# Editing a nanobody against ClpS

The site on ClpS, an ATP-dependent Clp protease adapter protein from Nitrospirota, poses a mixed chemical problem. Greasy helical surfaces lie beside two histidines and a polar, acidic loop, so a binder must cover hydrocarbon while finding partners for the polar groups it buries. All structures and binding changes here are computed predictions, not experimental observations.

The target sequence is: MTPLLLPDTRIESREDSQIEQIPLYKIIFLNDDVTTMDFVVKILILVFKREKMTAVRLMLDVHHNGSAVVDVMPLEQAEFRQQQTHSMARKAGYPLRCIIEPA

The starting nanobody is: QVQLVESGGGLVQAGDSLRLSCAASGLTSSIYLMGWFRQAPGREREFVASITRDGVTAYGTDSVKGRFAISRDNAKNTMYLQMNSLKPEDTAVYYCAANTRPSFNGRYDYWGQGTQVTVSS

This is the structural model for those sequences.
């Protein structure tokens, strides 16, 4: 009988090291003169999986403050969702921008 | 064209409540976002609260959020700001504002003339 449990189970020291080595990045939306509030809410729901009330509140934060953090995630995920956001916005004719910064 | 008229301001003592009203007229069916701003003498105008046609709210600071409540009656084209536990620091001219173009640019298209709120200690 082989210990199937071969180490798919973690060892504490490795787990600690892995957690400390996963950098997170902020996704920051910027307001502009052309993109509509409804479109920004749509992006926050469809791309960032936000519930509707949260998406509207985040959109209002960006509207009033010029920019706001809308999500935090690892870099590769952030870049993927930035690309989705920009692609959907460009296809709809909007200059909506989001930027990525270390958390 | 949209016109906004505030009412309900006045002189009160710390701890009192006031309810401000903002009546909208004109092409009101196009109003998506309404908001309250305030300006104390010598200070920059400050965002207080906003509400969408669908009733979603945002507040400018945590201290306002815990004491002020914005609401909107679309049938009457009127927005309200319930202000509770008023403090002398809430003393300001309060302005109603509205957007008819839902641009994502931080600006409001229409503004009222303001109503004075004075909170004495």
């Amino acid at each position: 009988m082989t210990p199937l449990l071969l180490p798919d189970t973690r060892i504490e020291s490795r787990e600690d090291s892995q957690i400390e080595q996963i950098p997170l990045y902020k996704i920051i939306f910027l307001n502009d003169d052309v993109t509509t509030m409804d479109f920004v809410v749509k992006i926050l729901i469809l791309v960032f999986k936000r519930e509707k009330m949260t998406a509207v509140r985040l959109m209002l934060d960006v509207h009033h403050n010029g920019s706001a953090v809308v999500d935090v995630m690892p870099l590769e995920q952030a870049e993927f969702r930035q690309q989705q956001t920009h692609s959907m916005a460009r296809k709809a004719g909007y200059p909506l921008r989001c930027i990525i910064e270390p958390a | 064209q949209v016109q906004l008229v505030e009412s309900g301001g006045g002189l009160v003592q710390a701890g009192d409540s006031l309810r401000l009203s903002c009546a909208a007229s004109g092409l009101t069916s196009s109003i998506y976002l309404m908001g309250w701003f305030r300006q104390a003498p010598g200070r920059e105008r400050e965002f207080v609260a906003s509400i969408t046609r669908d009733g979603v709210t945002a507040y400018g600071t945590d201290s306002v959020k815990g004491r002020f409540a914005i609401s909107r009656d679309n049938a009457k084209n009127t927005m309200y700001l319930q202000m509770n536990s008023l403090k002398p620091e809430d003393t300001a001219v309060y302005y109603c504002a509205a957007n008819t173009r839902p641009s994502f640019n931080g600006r409001y298209d229409y503004w009222g003339q303001g109503t004075q709120v004075t909170v004495s200690s």

Residues are numbered sequentially along each chain, not by an antibody scheme. At the start, the binder's CDR3 places Phe104 among target residues including Val40, Met59 and Val62, while its neighbours hydrogen-bond to the acidic loop and to the target's His63 and His64. CDR1 and CDR2 rest against the target's Met37, Val56 and Leu60. Each variant is made from, and compared with, the best design so far, the incumbent.

## V56Y

The binder's Val56, in CDR2, packs against a helical target residue that happens also to be Val56. Replacing it with tyrosine is predicted to enhance binding greatly, and this variant becomes the incumbent. The ring keeps the original contact and reaches the target's Lys52 and Met53 as well, probably covering nonpolar surface that valine is too short to reach.

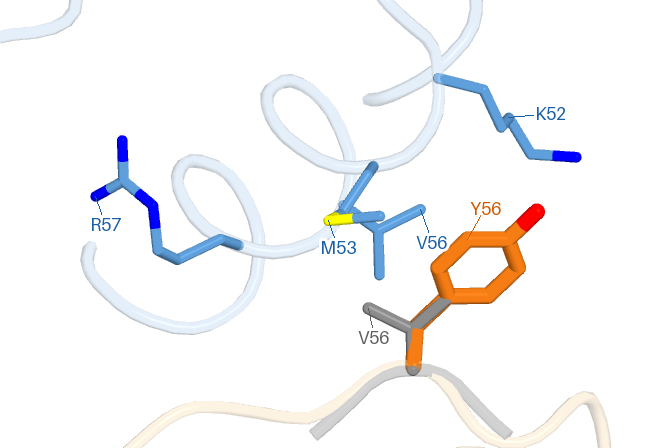
V56Y beside the target's Lys52, Met53, Val56 and Arg57, with the old side chain gray, the new one orange and target residues blue. Each close-up shows one of several predicted models, with close polar atoms joined by dashes; some don't hold up in repeat predictions, and the text doesn't count them.

## P102L

Pro102, in the binder's CDR3, lies against the target's Thr36 and shares a backbone hydrogen bond with Met37. With leucine here, the computed binding outlook is strongly negative, and the edit is dropped. No reliable complex emerges, so the cause is uncertain; leucine gives up proline's backbone restraint and may fit this polar spot poorly.

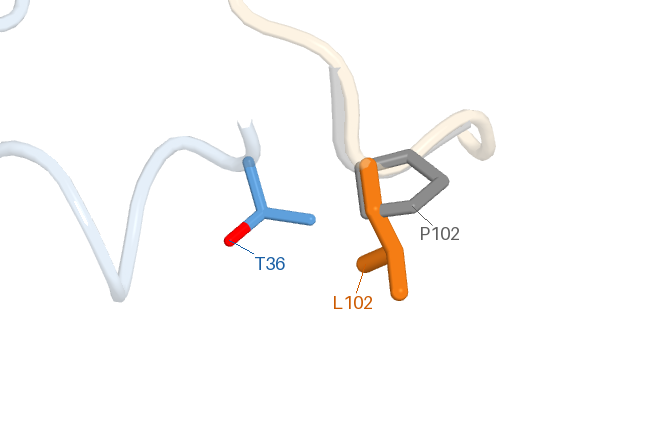
P102L beside the target's Thr36.

## P102A

The same proline, resting on the target's Thr36, now becomes alanine. The predicted grip loosens, though less than with leucine, and proline stays. The backbone bond to Met37 survives but the Thr36 packing goes, suggesting that a methyl group cannot replace the ring's contribution.

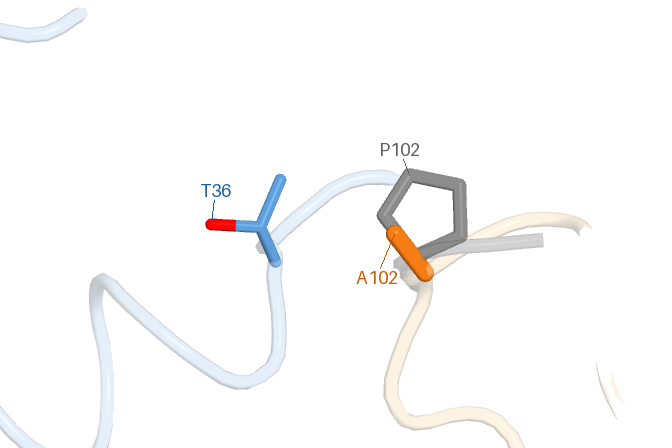
P102A beside the target's Thr36.

## N99Q

The binder's Asn99, early in CDR3, only grazes the target's Met37 and His63. The glutamine variant is predicted to bind more strongly, and it takes over as incumbent. One extra methylene appears to bring the amide within reach of His63, to which it now hydrogen-bonds. The gain comes even though the backbones of binder Asn105 and Gly106 lose bonds to that histidine's side chain, and binder Leu33 loses contact with Met37.

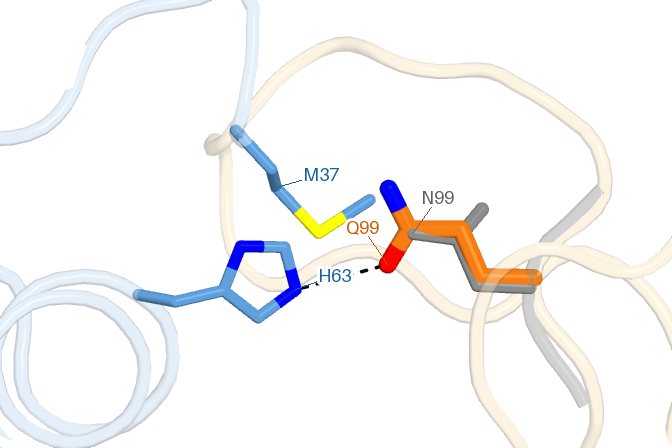
N99Q with the target's Met37 and His63.

## Y32I, Y56V, P102N and S103Y

Binder Tyr32, in CDR1, packs on the target's Met37, Tyr56 covers Lys52, Met53 and Val56, Pro102 leans on Thr36, and Ser103 merely skirts the acidic loop. Changed together, they are predicted to give stronger binding than the incumbent, and all four edits are carried forward, including the return to valine at 56.

Ile32 keeps the Met37 contact, the restored valine meets the target's Val56 and Arg57, and Tyr103 remains peripheral. Asn102 preserves proline's contacts and adds hydrogen bonds to the Met37 backbone and to Asp38. Elsewhere, binder Phe104 gains Thr36 and Met59 while losing Leu96, and Gly106 recovers its bond to the His63 side chain. The new asparagine bonds are an attractive explanation, but this variant cannot apportion credit.

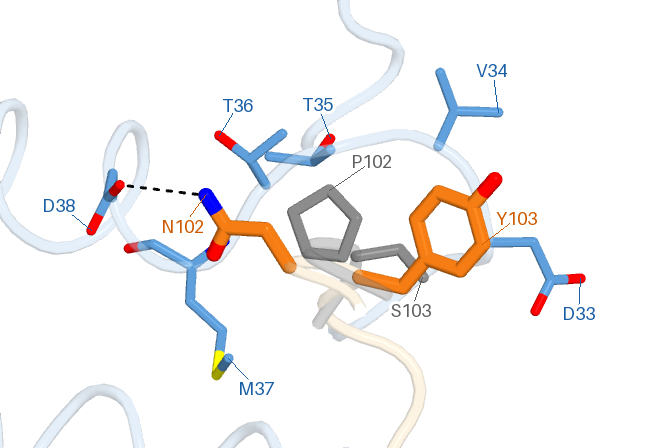
P102N and S103Y along the target stretch from Asp33 to Asp38.

## G106Y

Gly106, in the binder's CDR3, uses its backbone to hydrogen-bond with both the backbone and the side chain of the target's His63. Once it becomes tyrosine, the binder is expected to grip far more loosely, so glycine stays. The model finds no dependable pose. Such a close backbone approach plausibly leaves little room for a side chain.

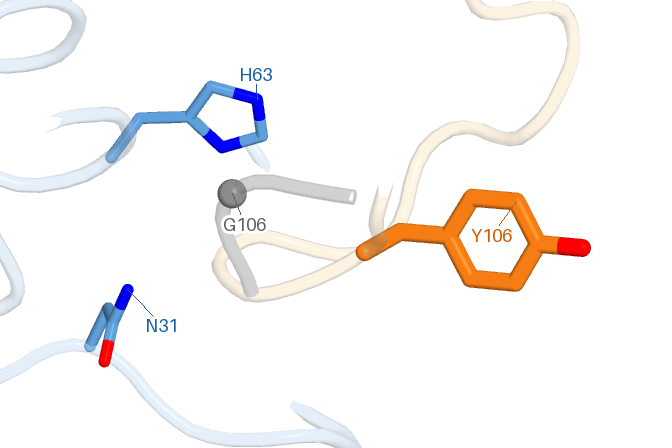
G106Y laid onto the earlier design's pose, with the target's Asn31 and His63.

## T57S, Q99Y, F104L and Y108K

Binder Thr57, in CDR2, scarcely meets the target's Arg57. In CDR3, Gln99 bonds to His63, Phe104 fills the pocket around Val40, Met59 and Val62, and Tyr108 both packs against and bonds to His64. Predicted binding is sharply diminished by these four edits, and none is kept. Without a credible complex, blame cannot be assigned, although leucine would fill less of the pocket and both histidines lose their established side-chain partners.

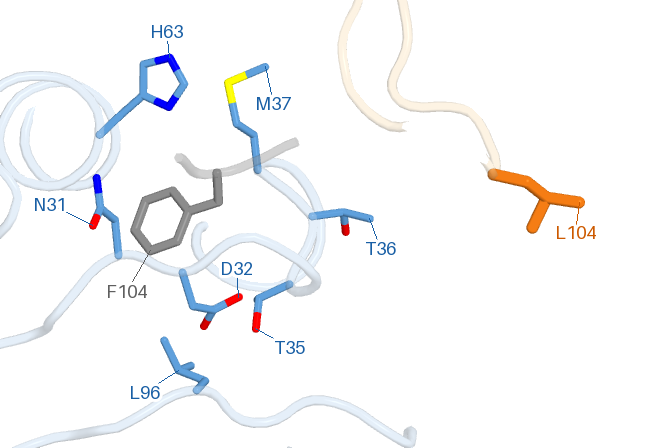
F104L laid onto the earlier design's pose, among target residues including Asn31, Thr35, Met37, His63 and Leu96.

## G106N

Binder Gly106, held against the target's His63, this time becomes asparagine. The modelled binding outlook is strongly negative, and the incumbent stands. Asn106 packs on His63 and His64 and keeps the bond to the His63 side chain, but the backbone-to-backbone bond disappears. Binder Asn102 and Phe104 also lose Thr36, and Asn102 loses its added bond to the Met37 backbone. Accommodating a side chain seems to shift the loop, at a cost that new contacts do not repay.

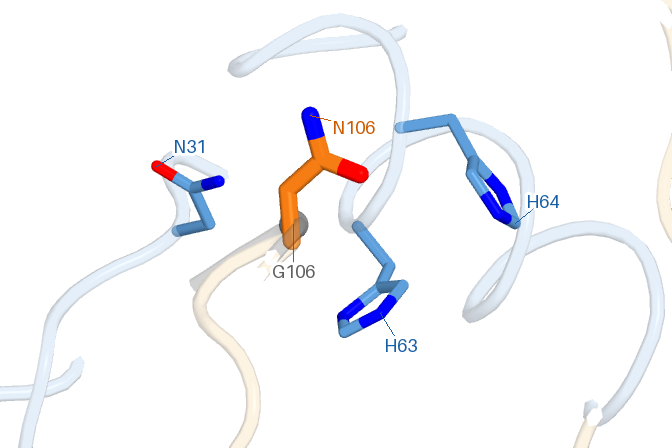
G106N with the target's Asn31, His63 and His64.

## F104P

Besides filling the pocket, binder Phe104 makes backbone hydrogen bonds with the target's Asp32 and Thr35. Proline loosens the modelled grip drastically and is discarded. No convincing pose remains, probably because proline removes both the aromatic ring and the backbone NH, and constrains the loop too.

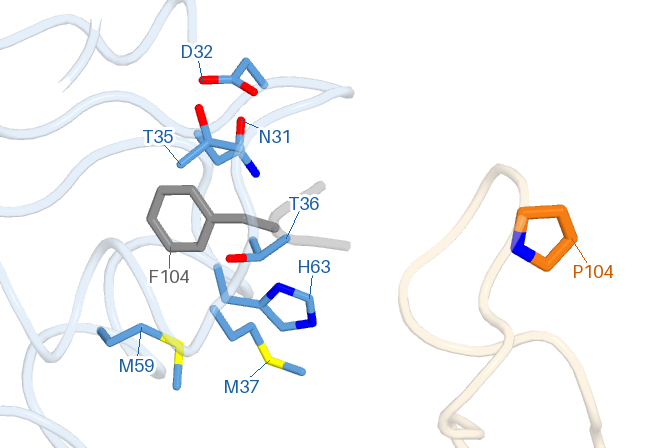
F104P laid onto the earlier design's pose, among target residues including Asp32, Thr35, Met59 and His63.

## L33R, A58E, Y103W and Y108I

The binder's Leu33 in CDR1 and Ala58 in CDR2 both pack against the target's Leu60, while Tyr103 makes only glancing contact and Tyr108 engages His64. This variant is predicted to bind much less strongly and is set aside. It yields no trustworthy complex. Two charges beside a leucine and the loss of Tyr108's hydroxyl are reasonable suspects, but neither is tested alone.

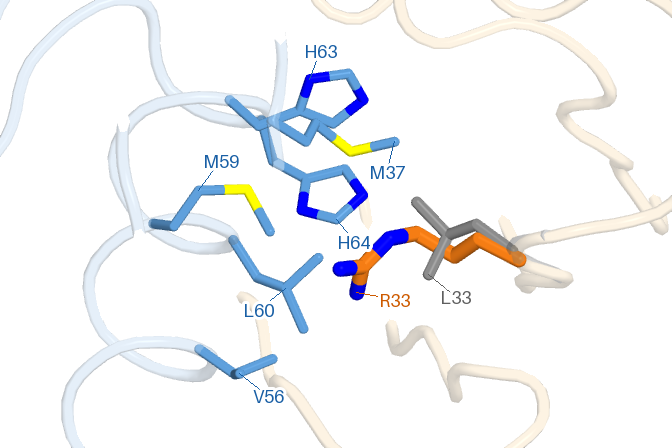
L33R laid onto the earlier design's pose, with target residues including Met37, Val56, Leu60 and His64.

## V56Q, N102Q, Y103L and G106S

Binder Val56 touches the target's Val56 and Arg57, Asn102 bonds to Met37 and Asp38, Tyr103 sits at the margin, and Gly106 holds His63. The combined variant is expected to show far weaker binding than the incumbent, which remains. There is no secure pose to interpret. Losing Gly106 might suffice, given the earlier single edits, but the other changes may contribute.

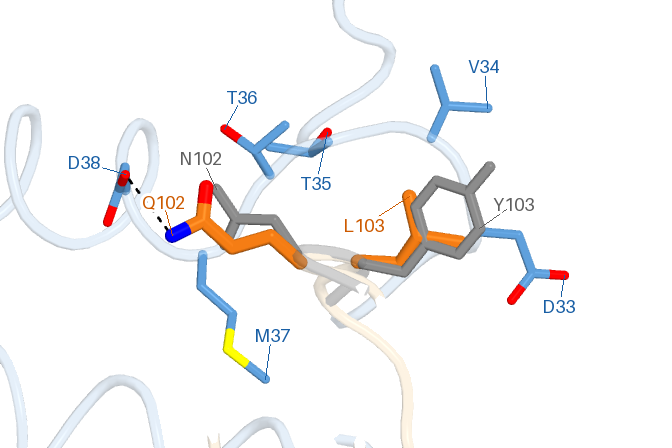
N102Q and Y103L along the target stretch from Asp33 to Asp38.

## Q99A

Binder Gln99 hydrogen-bonds to the target's His63. Once it is trimmed to alanine, the binder is predicted to hold much more loosely, so glutamine is retained. Ala99 makes no consistent contact, and binder Phe104 trades Thr36 and Met37 for Leu96. Together with N99Q, this suggests that a polar side chain long enough to reach His63 helps seat the whole loop.

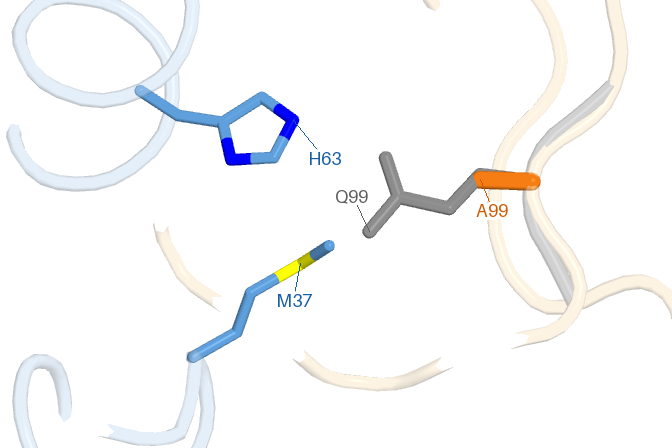
Q99A with the target's Met37 and His63.

## I32P, L33I, Y103L and G106F

In CDR1, binder Ile32 and Leu33 cover the target's Met37 and Leu60 respectively; in CDR3, Tyr103 is marginal and Gly106 bonds to His63. Computed binding is greatly diminished by this set, and it is not carried forward. The complex cannot be placed reliably. Phenylalanine at 106 recalls the tyrosine result, so the variant says little about the other edits individually.

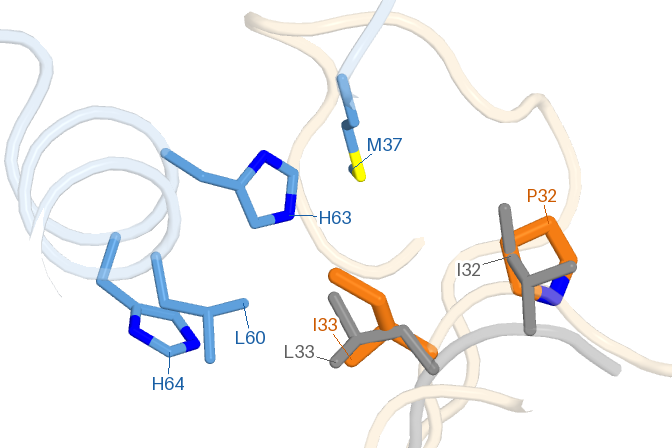
L33I and I32P with the target's Met37, Leu60, His63 and His64.

## N102S

Binder Asn102 packs on the target's Thr36 and bonds through its side chain to Asp38 and the Met37 backbone. For serine, the predicted binding outlook is negative, and asparagine stays. Only the backbone-to-backbone bond with Met37 remains, and binder Phe104 exchanges Thr36 for Leu96. Serine is polar, but apparently too short to do the amide's work.

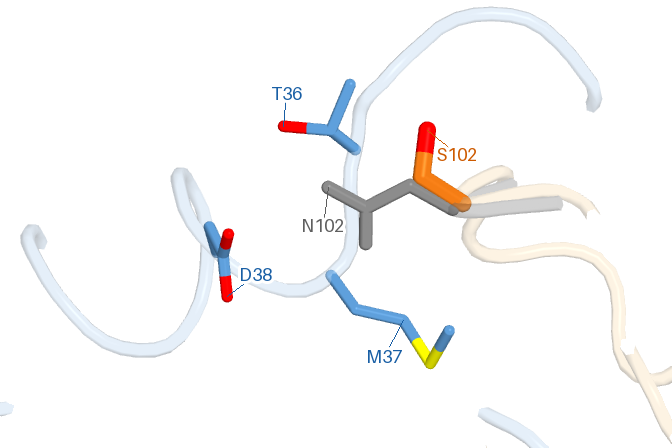
N102S with the target's Thr36, Met37 and Asp38.

## N102R

The same asparagine, bridging the target's Met37 and Asp38, now becomes arginine. The predicted grip loosens, leaving the incumbent in place. No salt bridge to Asp38 forms: Arg102 keeps just the backbone bond with Met37, and binder Phe104 loses its Met37 contact. The position seems to reward hydrogen-bond geometry more than complementary charge.

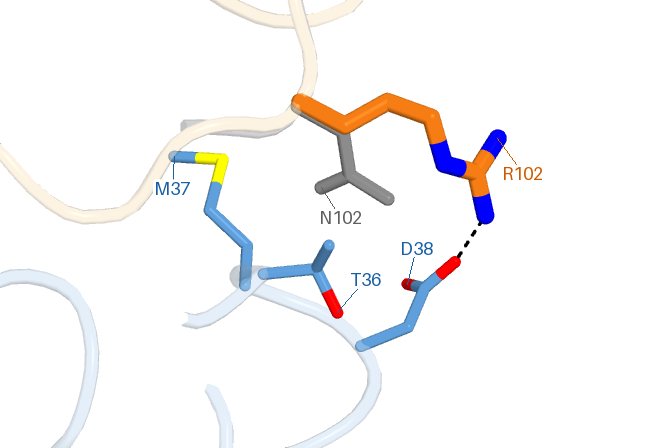
N102R with the target's Thr36, Met37 and Asp38.

## N105H

Asn105, in the binder's CDR3, packs against and hydrogen-bonds to the target's Asp33. The histidine variant is predicted to bind far less strongly and is not kept. His105 retains the packing but loses the hydrogen bond. Binder Arg107 gains a salt bridge to Asp33, yet Asn102 and Phe104 come away from Thr36, and Asn102 loses its added bond to the Met37 backbone. The larger ring appears to unsettle the loop.

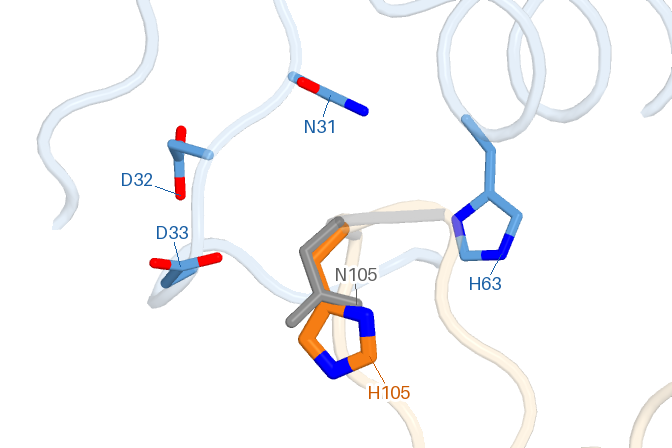
N105H with the target's Asn31, Asp32, Asp33 and His63.

## N105F

Binder Asn105, the partner of the target's Asp33, is here replaced by phenylalanine. This variant is expected to bind much more weakly than the incumbent and is dropped. No well-defined complex is obtained. As with histidine, a ring probably fits badly where a compact amide sat, and this one cannot donate a hydrogen bond to the carboxylate.

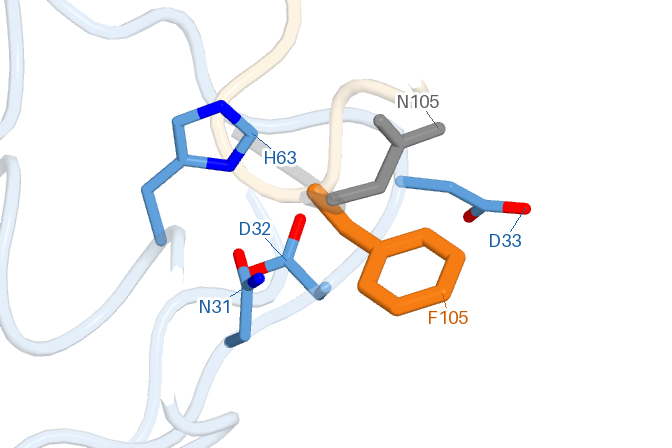
N105F with the target's Asn31, Asp32, Asp33 and His63.

## The resulting design

The best design overall differs from the start by Y32I, N99Q, P102N and S103Y, with position 56 back at valine. Its interface is modelled with confidence, and its predicted binding is far stronger than the starting nanobody's.

Its sequence is: QVQLVESGGGLVQAGDSLRLSCAASGLTSSIILMGWFRQAPGREREFVASITRDGVTAYGTDSVKGRFAISRDNAKNTMYLQMNSLKPEDTAVYYCAAQTRNYFNGRYDYWGQGTQVTVSS

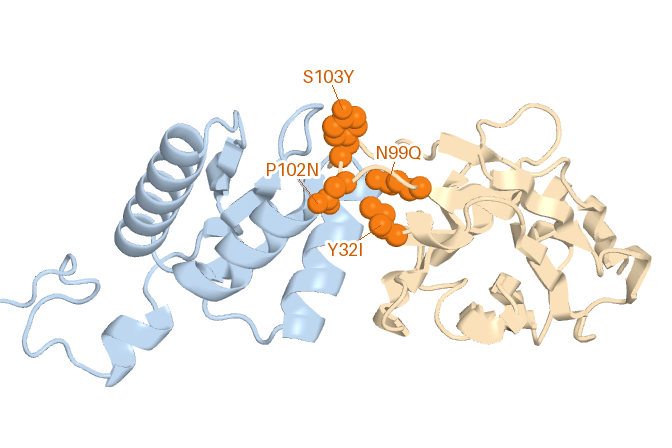
The whole final complex, with the target pale blue, the binder pale orange and side chains that differ from the start as orange spheres.

## What this target wants

The predictions favor a closely fitted CDR3, with Phe104 in the hydrophobic pocket and its backbone bonded to the target's Asp32 and Thr35. Around it they favor amides of the right length: Gln99 for the target's His63, Asn102 for Met37 and Asp38, and Asn105 for Asp33. Position 106 does best as glycine, apparently letting the backbone lie against His63.

The supporting contacts are mostly nonpolar or aromatic, though less well tested individually: binder Ile32 on Met37, Leu33 and Ala58 on Leu60, and framework Phe47 and CDR3 Tyr108 on His64. Tyrosine at binder position 56 improves predicted binding in the starting background, but is untested in the final one.

The predictions argue against side chains at 106, rings at 105, proline at 104, shortening Gln99, and trading Asn102 for serine or arginine. They favor keeping the loop's hydrogen bonds intact over gaining extra contacts at their expense.